Side-chain changes in a nanobody directed at UPF0235 protein H7Z11_02255

The target was UPF0235 protein H7Z11_02255 from Leptolyngbyaceae, or possibly one domain of it.

Target sequence: MSILSVKVKPNARQQAMLYEDDGSLTVQLKASPVDGKANQELIQLLAEAFDVPKASVRIKTGSASKLKRIEIDR

Starting nanobody, numbered sequentially along the chain: QVQLVESGGRLVQTGGSLRLSCAASGDTFSIVLTGWFRQAPGKEREFVAAISRSGGTTYYADSVAGRFTISRDNAKNTVALQMNSLKPEDTAIYYCAALALPRDSELYPYWGQGTQVTVSS

Predicted complex (target, then binder):
């Protein structure tokens, strides 16, 4: 079980993934933050980038906020 | 631990091409994302490109999209950045970076020492 901190910027024109010097990740998503669409895109993007199943990626805290704690079952 | 060694930085003319390489060694299995950042004099370090461990997903900054290509050579355990149509604005120290996510740990970044790219007008 691994934990990462992610800052999310929804409503972006392009997906992007930027990591910071402190090991946190900033992720740009195309989806809007409503109805869980941004959360769904975030999970898909992280699963693809980290080469894990989508079911292994869970939002632990911050589901409704731009700053999220993500669990990855590896 | 992970060690990263960049190579390929040099002086090139505007419009030219250059290929950077990053060799990774050590605990490379924990790496989930490898990429390139750059820092020009007097500026903050900025993201350039990244590639997933599998090589199936790539990311690019808007400023380099269409001109730079990141790729992975699994046989050599290296990541390369092909830079085409170079501009003076691309002048910077280019750093290879790897983002590791070991089991039961948080993300941990590893950095190379940097390689200088200079694009003359």
């Amino acid at each position: 079980m691994s934990i990462l901190s992610v800052k999310v910027k929804p409503n972006a024109r392009q997906q992007a993934m930027l990591y910071e010097d402190d090991g946190s990740l900033t992720v740009q998503l195309k989806a809007s933050p409503v109805d869980g669409k941004a959360n769904q895109e975030l999970i898909q993007l992280l699963a693809e980038a980290f080469d894990v199943p989508k079911a292994s990626v869970r939002i632990k805290t911050g589901s409704a906020s731009k700053l999220k704690r993500i669990e990855i079952d590896r | 631990q992970v060690q990263l060694v960049e190579s390929g930085g040099r002086l090139v003319q505007t419009g030219g091409s250059l290929r950077l390489s990053c060799a990774a060694s050590g605990d490379t299995f924990s790496i989930v994302l490898t990429g390139w950042f750059r820092q020009a004099p007097g500026k903050e370090r900025e993201f350039v490109a990244a590639i997933s461990r599998s090589g199936g997903t790539t990311y690019y900054a808007d400023s380099v999209a269409g001109r730079f290509t990141i790729s992975r050579d699994n046989a050599k355990n290296t990541v390369a950045l092909q830079m085409n149509s170079l501009k003076p604005e691309d002048t910077a120290i280019y750093y290879c970076a790897a983002l590791a996510l070991p089991r039961d740990s948080e993300l941990y970044p590893y950095w190379g020492q940097g390689t200088q790219v200079t694009v003359s007008s």

All structures and binding effects described here were predicted by computation, and none was measured.

The first mutant combined V32F and L33H in the binder's CDR1, S52F in CDR2 and A97Y in CDR3. The original residues touched target Phe50, Met17, Ala49 and Tyr19, respectively. Where these changes were made, predicted affinity climbed, and the mutant became the current lead. Phe32, His33 and Tyr97 kept their predecessors' partners, while Phe52 lay against target Met17 and Leu45. Larger rings may have covered this hydrophobic surface better, although no single change could be credited.

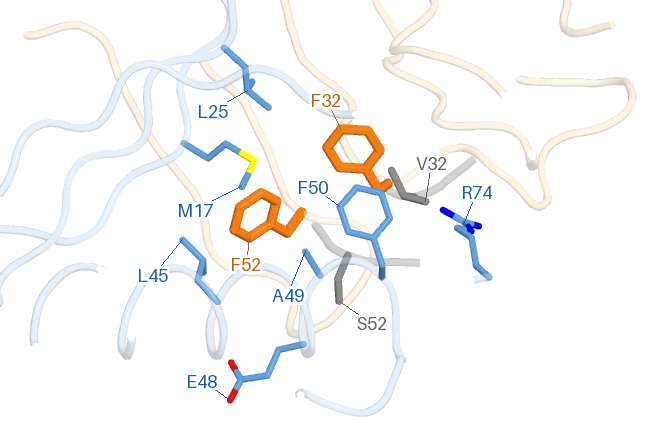
V32F and S52F near target Met17, Leu45, Ala49 and Phe50, with old side chains gray, new ones orange and target residues blue. Throughout, dashed lines are the polar contacts of just the one model drawn; only those that persist from model to model count as bonds in the text.

Y97W and L99D replaced two CDR3 residues resting on Tyr19, in a target strand. This mutant's predicted affinity decreased sharply, and no reliable complex was obtained. Burying a charged aspartate against an aromatic ring would be costly, but the bulkier tryptophan could also have been responsible.

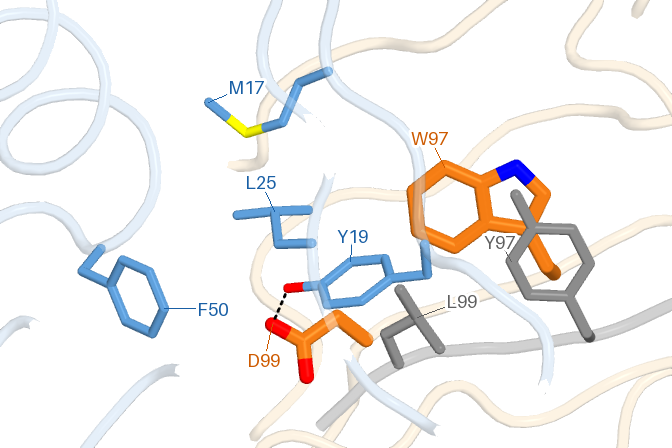
L99D and Y97W near target Met17, Tyr19 and Leu25.

T57H altered a CDR2 threonine that had no consistent contact with the target. Set against the current lead, the mutant was predicted to bind more tightly, and it took over. His57 hydrogen-bonded to target Gln15 and Glu48 and leaned on Leu45, while binder His33 gained a hydrogen bond to the target's Met17 backbone. The longer, polar ring apparently bridged a target loop and helix that threonine could not reach.

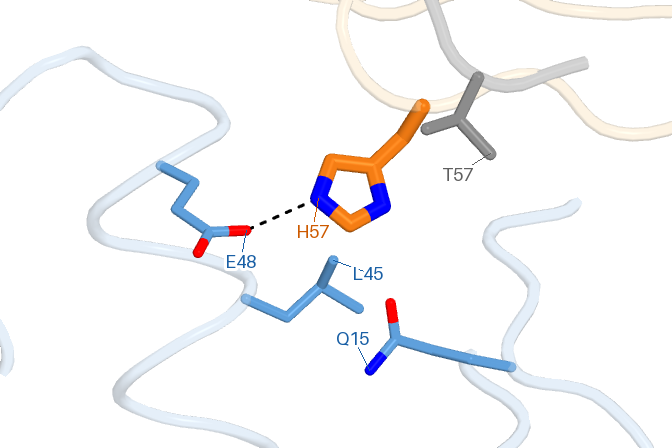
T57H with target Gln15, Leu45 and Glu48.

F29D, F32K and H33V in CDR1 were next combined with S54N in CDR2. Phe32 had covered target Ala49 and Phe50, and His33 had engaged Met17, whereas Phe29 and Ser54 only grazed target Arg74 and Glu48, respectively. The computed outcome, relative to the current lead, was a large loss. With no trustworthy pose, the cause remained uncertain, though a lysine would be a poor match for the nonpolar patch beneath Phe32.

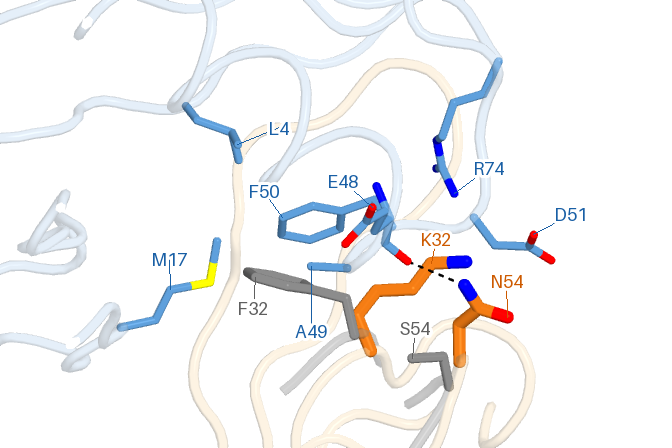
F32K and S54N near target Glu48, Ala49 and Phe50.

S54G removed the CDR2 side chain that brushed target Glu48, and L99I reshaped the CDR3 side chain on target Tyr19. With both in place, modelled affinity fell steeply, and the binder could not be positioned with confidence. Isoleucine branches closer to the backbone than leucine and may have fitted badly, or glycine may have loosened CDR2.

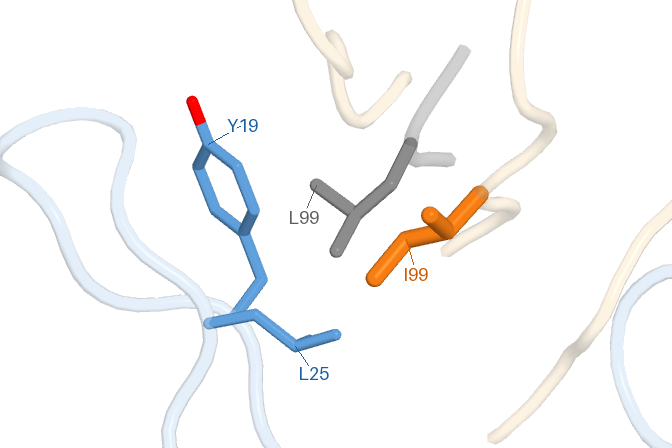
L99I beside target Tyr19 and Leu25.

P109A replaced a CDR3 proline that by then also touched target Tyr19. Predicted affinity was essentially maintained, and the current lead stayed. Ala109 preserved the contact, suggesting that a small nonpolar group sufficed. Elsewhere, binder Arg103 gained a hydrogen bond to the target's Arg74 backbone, and His57 lost its bond to target Gln15.

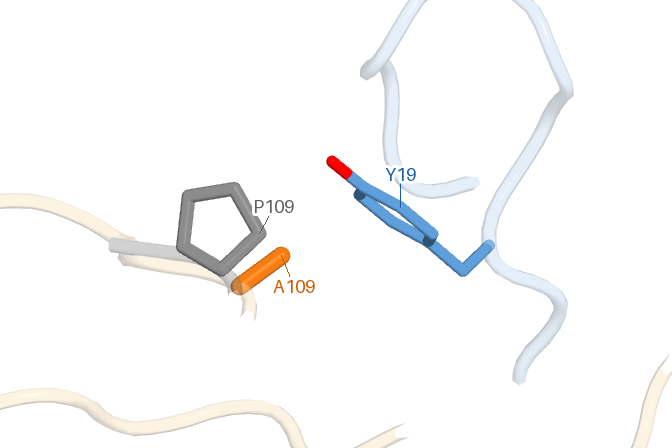
P109A beside target Tyr19.

L99F and D104E both lay in CDR3, where Leu99 met target Tyr19 and Asp104 hydrogen-bonded to the target's N-terminal Met1 and Ser2. Compared with the current lead, this mutant was expected to bind far more weakly. No dependable pose emerged. Phenylalanine may have been too bulky, or the longer glutamate may have upset the bonding at the terminus.

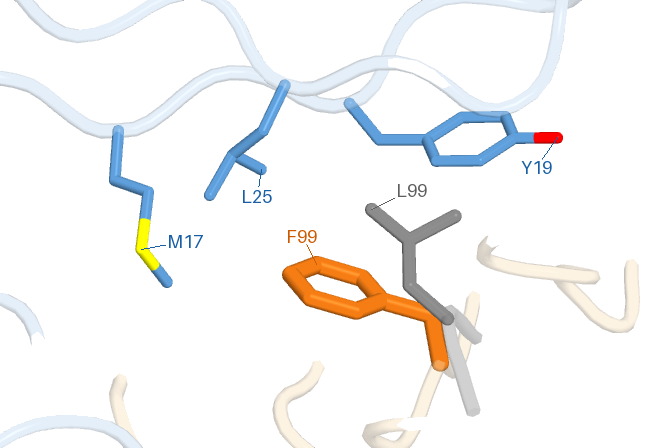
L99F near target Met17, Tyr19 and Leu25.

S54I was paired with L101N. Ser54 sat at the margin by target Glu48, while Leu101 in CDR3 lay against target Ser2 and Phe50 and made a backbone hydrogen bond to Arg74. The predicted result was a heavy loss against the current lead, without a convincing complex. A polar amide would plausibly replace leucine poorly beside Phe50, although the two changes were not separated.

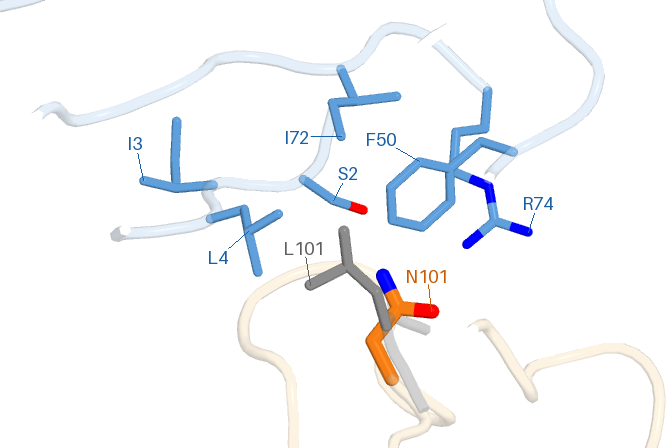
L101N, laid onto the earlier design's pose, near target Ser2, Leu4, Phe50 and Arg74.

H33E and Y59F followed. His33 in CDR1 had both touched and hydrogen-bonded to target Met17, and Tyr59 in CDR2 had covered target Gln15, Ala16 and Met17. Where this pair was introduced, predicted affinity rose, giving a new current lead. Glu33 kept the contact without the hydrogen bond, and Phe59 additionally reached target Leu45. Binder Leu107 gained target Tyr19 and Leu25, while binder Phe37 and Tyr97 left Tyr19. Removing the hydroxyl may have let ring 59 settle into nonpolar surroundings, but neither change was tested alone.

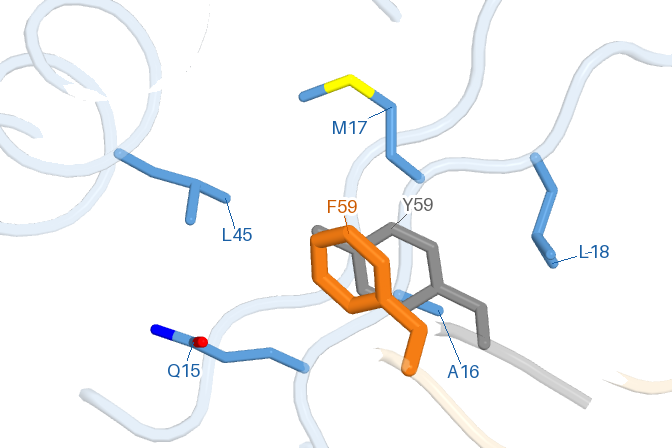
Y59F with target Gln15, Ala16, Met17 and Leu45.

L99M alone exchanged the CDR3 leucine on target Tyr19 for another hydrophobic residue. The mutant's computed affinity dropped greatly, and its placement was unreliable. Hydrophobicity was evidently not enough, and the site probably required leucine's particular branched shape.

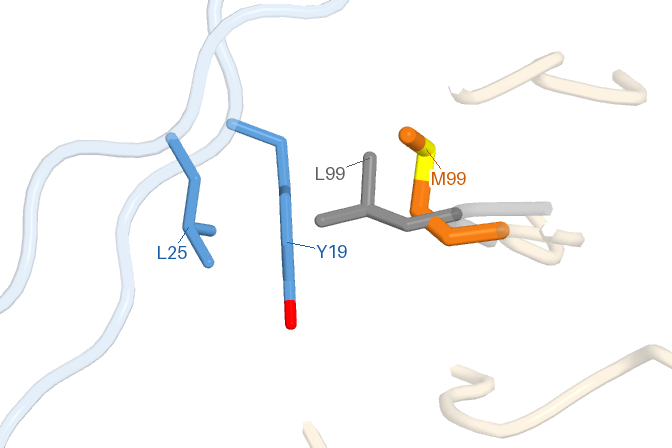
L99M beside target Tyr19 and Leu25.

S54T and L99T placed threonines in CDR2 and CDR3. Ser54 had skimmed target Glu48, Ala49 and Asp51, and Leu99 had remained on Tyr19. Beside the current lead, this mutant was a much weaker predicted binder, with no credible pose. A shorter, more polar residue 99 would cover Tyr19 less well, though S54T may have contributed.

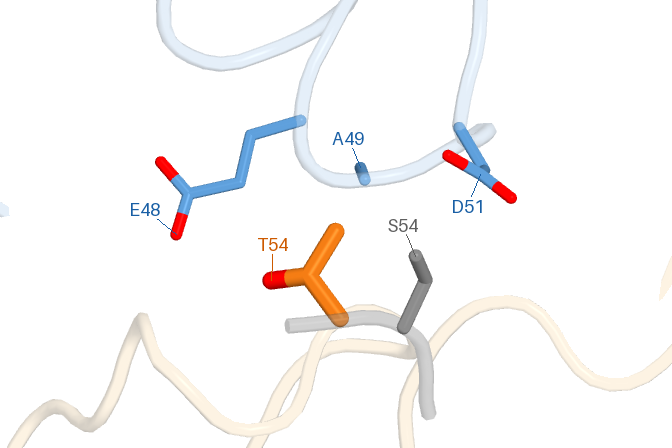
S54T, laid onto the earlier design's pose, near target Glu48, Ala49 and Asp51.

L99M was then combined with R103Q, altering the contact with target Tyr19 and a CDR3 arginine hydrogen-bonded to the target's Arg74 backbone. The modelled outcome was a large loss relative to the current lead. Met99 did reach Tyr19 here, while Gln103 only brushed target Met1, Ser2 and Arg74. Since L99M had been damaging alone, it could account for the result, and simply touching Tyr19 seemed insufficient.

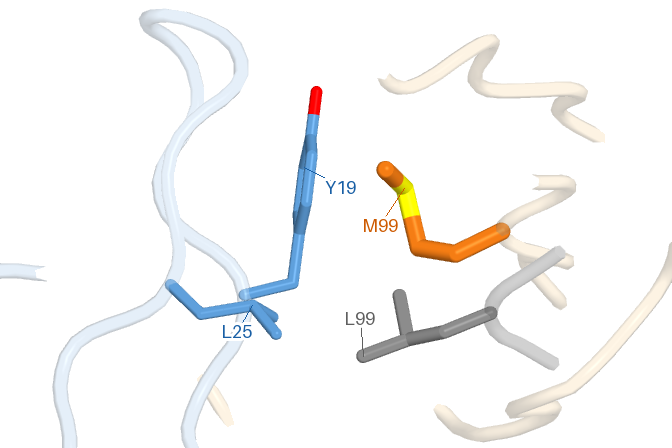
L99M with target Tyr19 and Leu25.

P109A was tested again, now in the lead carrying Glu33 and Phe59, where the proline still contacted target Tyr19. With this change, predicted affinity was preserved, and the lead was unchanged. Alanine again held the contact, so the proline ring appeared dispensable.

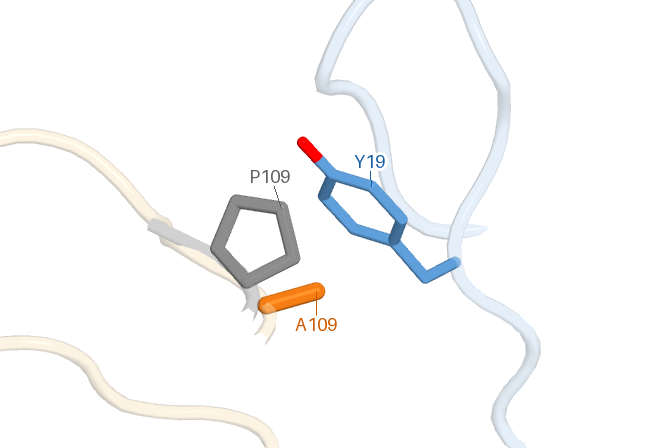
P109A next to target Tyr19.

Y97A, which restored the starting CDR3 residue, was then joined to P109A. Tyr97 by now barely reached target Met17, and Pro109 lay on Tyr19. The mutant's predicted affinity increased, and it became the current lead. Ala97 made no steady contact and Ala109 stayed on Tyr19, while binder Phe37, Asp62 and Leu101 gained contacts with target Leu18, Arg13 and Arg74, respectively. Because P109A alone was neutral, the gain probably came from removing an underused ring and letting the binder seat more closely.

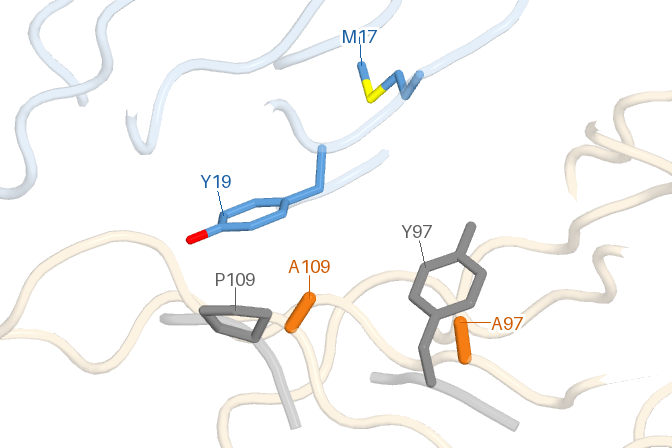
P109A and Y97A near target Met17 and Tyr19.

G56D altered a CDR2 glycine with no steady target contact, and R103Q the arginine that lay against target Arg74 and bonded to its backbone. This mutant was predicted to bind more weakly than the current lead. Gln103 kept both interactions, Asp56 found no partner, and binder Asp62 lost target Arg13. The contacts explained little, although the loop may have needed glycine's flexibility.

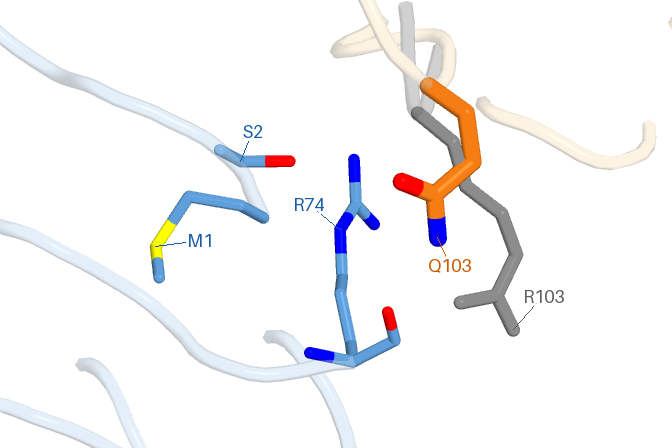
R103Q near target Met1, Ser2 and Arg74.

E33H returned histidine to a CDR1 position that now only grazed target Met17, and L99M again replaced the leucine on target Tyr19. The computed outcome against the current lead was a severe loss, with no secure pose. Earlier leads had accommodated His33, making methionine the likelier cause.

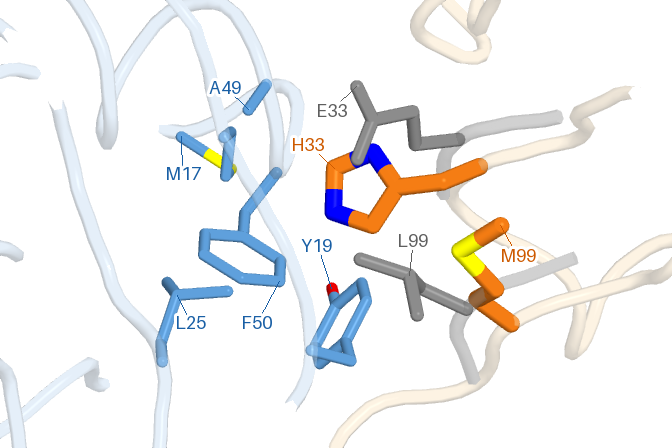
L99M and E33H near target Met17, Tyr19 and Phe50.

R103Q was also made alone, at the CDR3 contact with target Arg74. Here predicted affinity held about level, and the current lead was retained. Glutamine reproduced both the packing and the hydrogen bond to the backbone, so a positive charge seemed unnecessary. This pointed to G56D as the source of the earlier pair's loss.

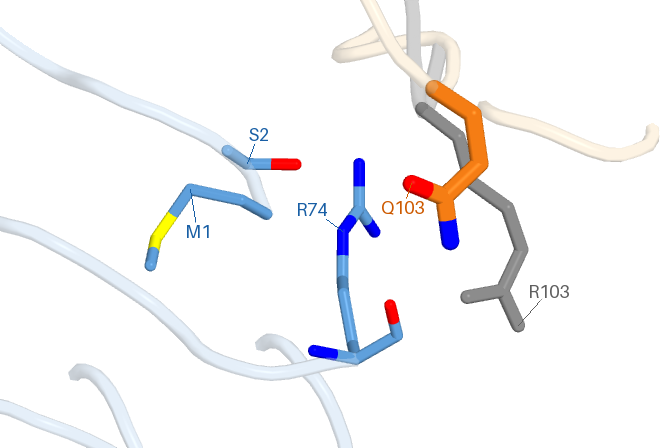
R103Q with target Met1, Ser2 and Arg74.

F32T, E33D, F52Y and L101I spanned all three CDRs. Phe32 had covered target Ala49 and Phe50, and Glu33 had grazed Met17. Phe52 had contacted target Met17, Leu45, Glu48 and Ala49, and Leu101 had met Ser2, Leu4, Phe50 and Arg74. Predicted affinity decreased drastically, and no reliable complex formed. Three hydrophobic contacts were disturbed at once, so the loss could not be assigned to any one.

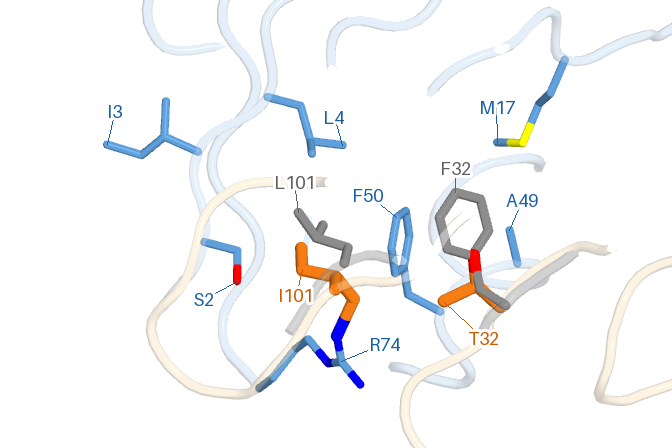
L101I and F32T near target Leu4, Ala49, Phe50 and Arg74.

The best design overall was the lead established by Y97A and P109A. It differed from the start by V32F, L33E, S52F, T57H, Y59F and P109A, and was predicted to bind far better, with a confidently modelled interface.

Final sequence: QVQLVESGGRLVQTGGSLRLSCAASGDTFSIFETGWFRQAPGKEREFVAAIFRSGGHTFYADSVAGRFTISRDNAKNTVALQMNSLKPEDTAIYYCAALALPRDSELYAYWGQGTQVTVSS

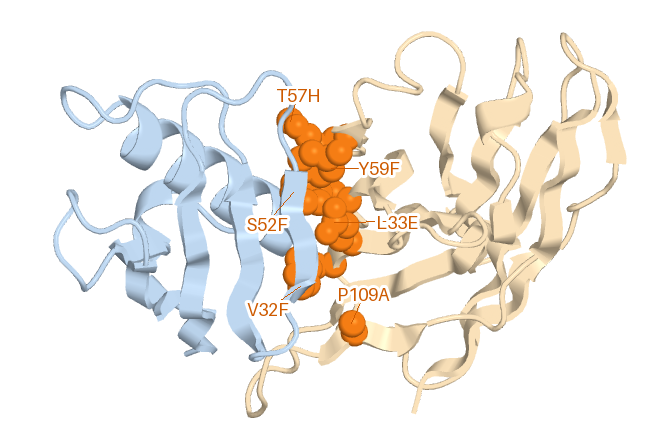
The final complex, with the target pale blue, the binder pale orange and side chains that differ from the start as orange spheres.

The predictions favored broad hydrophobic coverage of the target's helix and neighboring strands. Phenylalanines at binder positions 32, 52 and 59 covered target Phe50, Ala49, Leu45 and Met17 between them, and framework Phe37 and Phe47 met target Leu18. Histidine at 57 added hydrogen bonds to target Gln15 and Glu48. In CDR3, Leu99 rested on target Tyr19, Leu101 on Leu4 and Phe50, and Leu107 on Leu4, Tyr19 and Leu25. Binder position 103 accepted arginine or glutamine, position 109 accepted proline or alanine, and alanine was ultimately preferred at 97.

The predictions argued most strongly against replacing binder Leu99, since every mutant that did so fared far worse, even with methionine alone. They also disfavored aspartate at 56 and, less certainly, polar residues at 32 or 101. Binder Ser54 was changed only alongside other suspect changes, so its own requirements remained unresolved.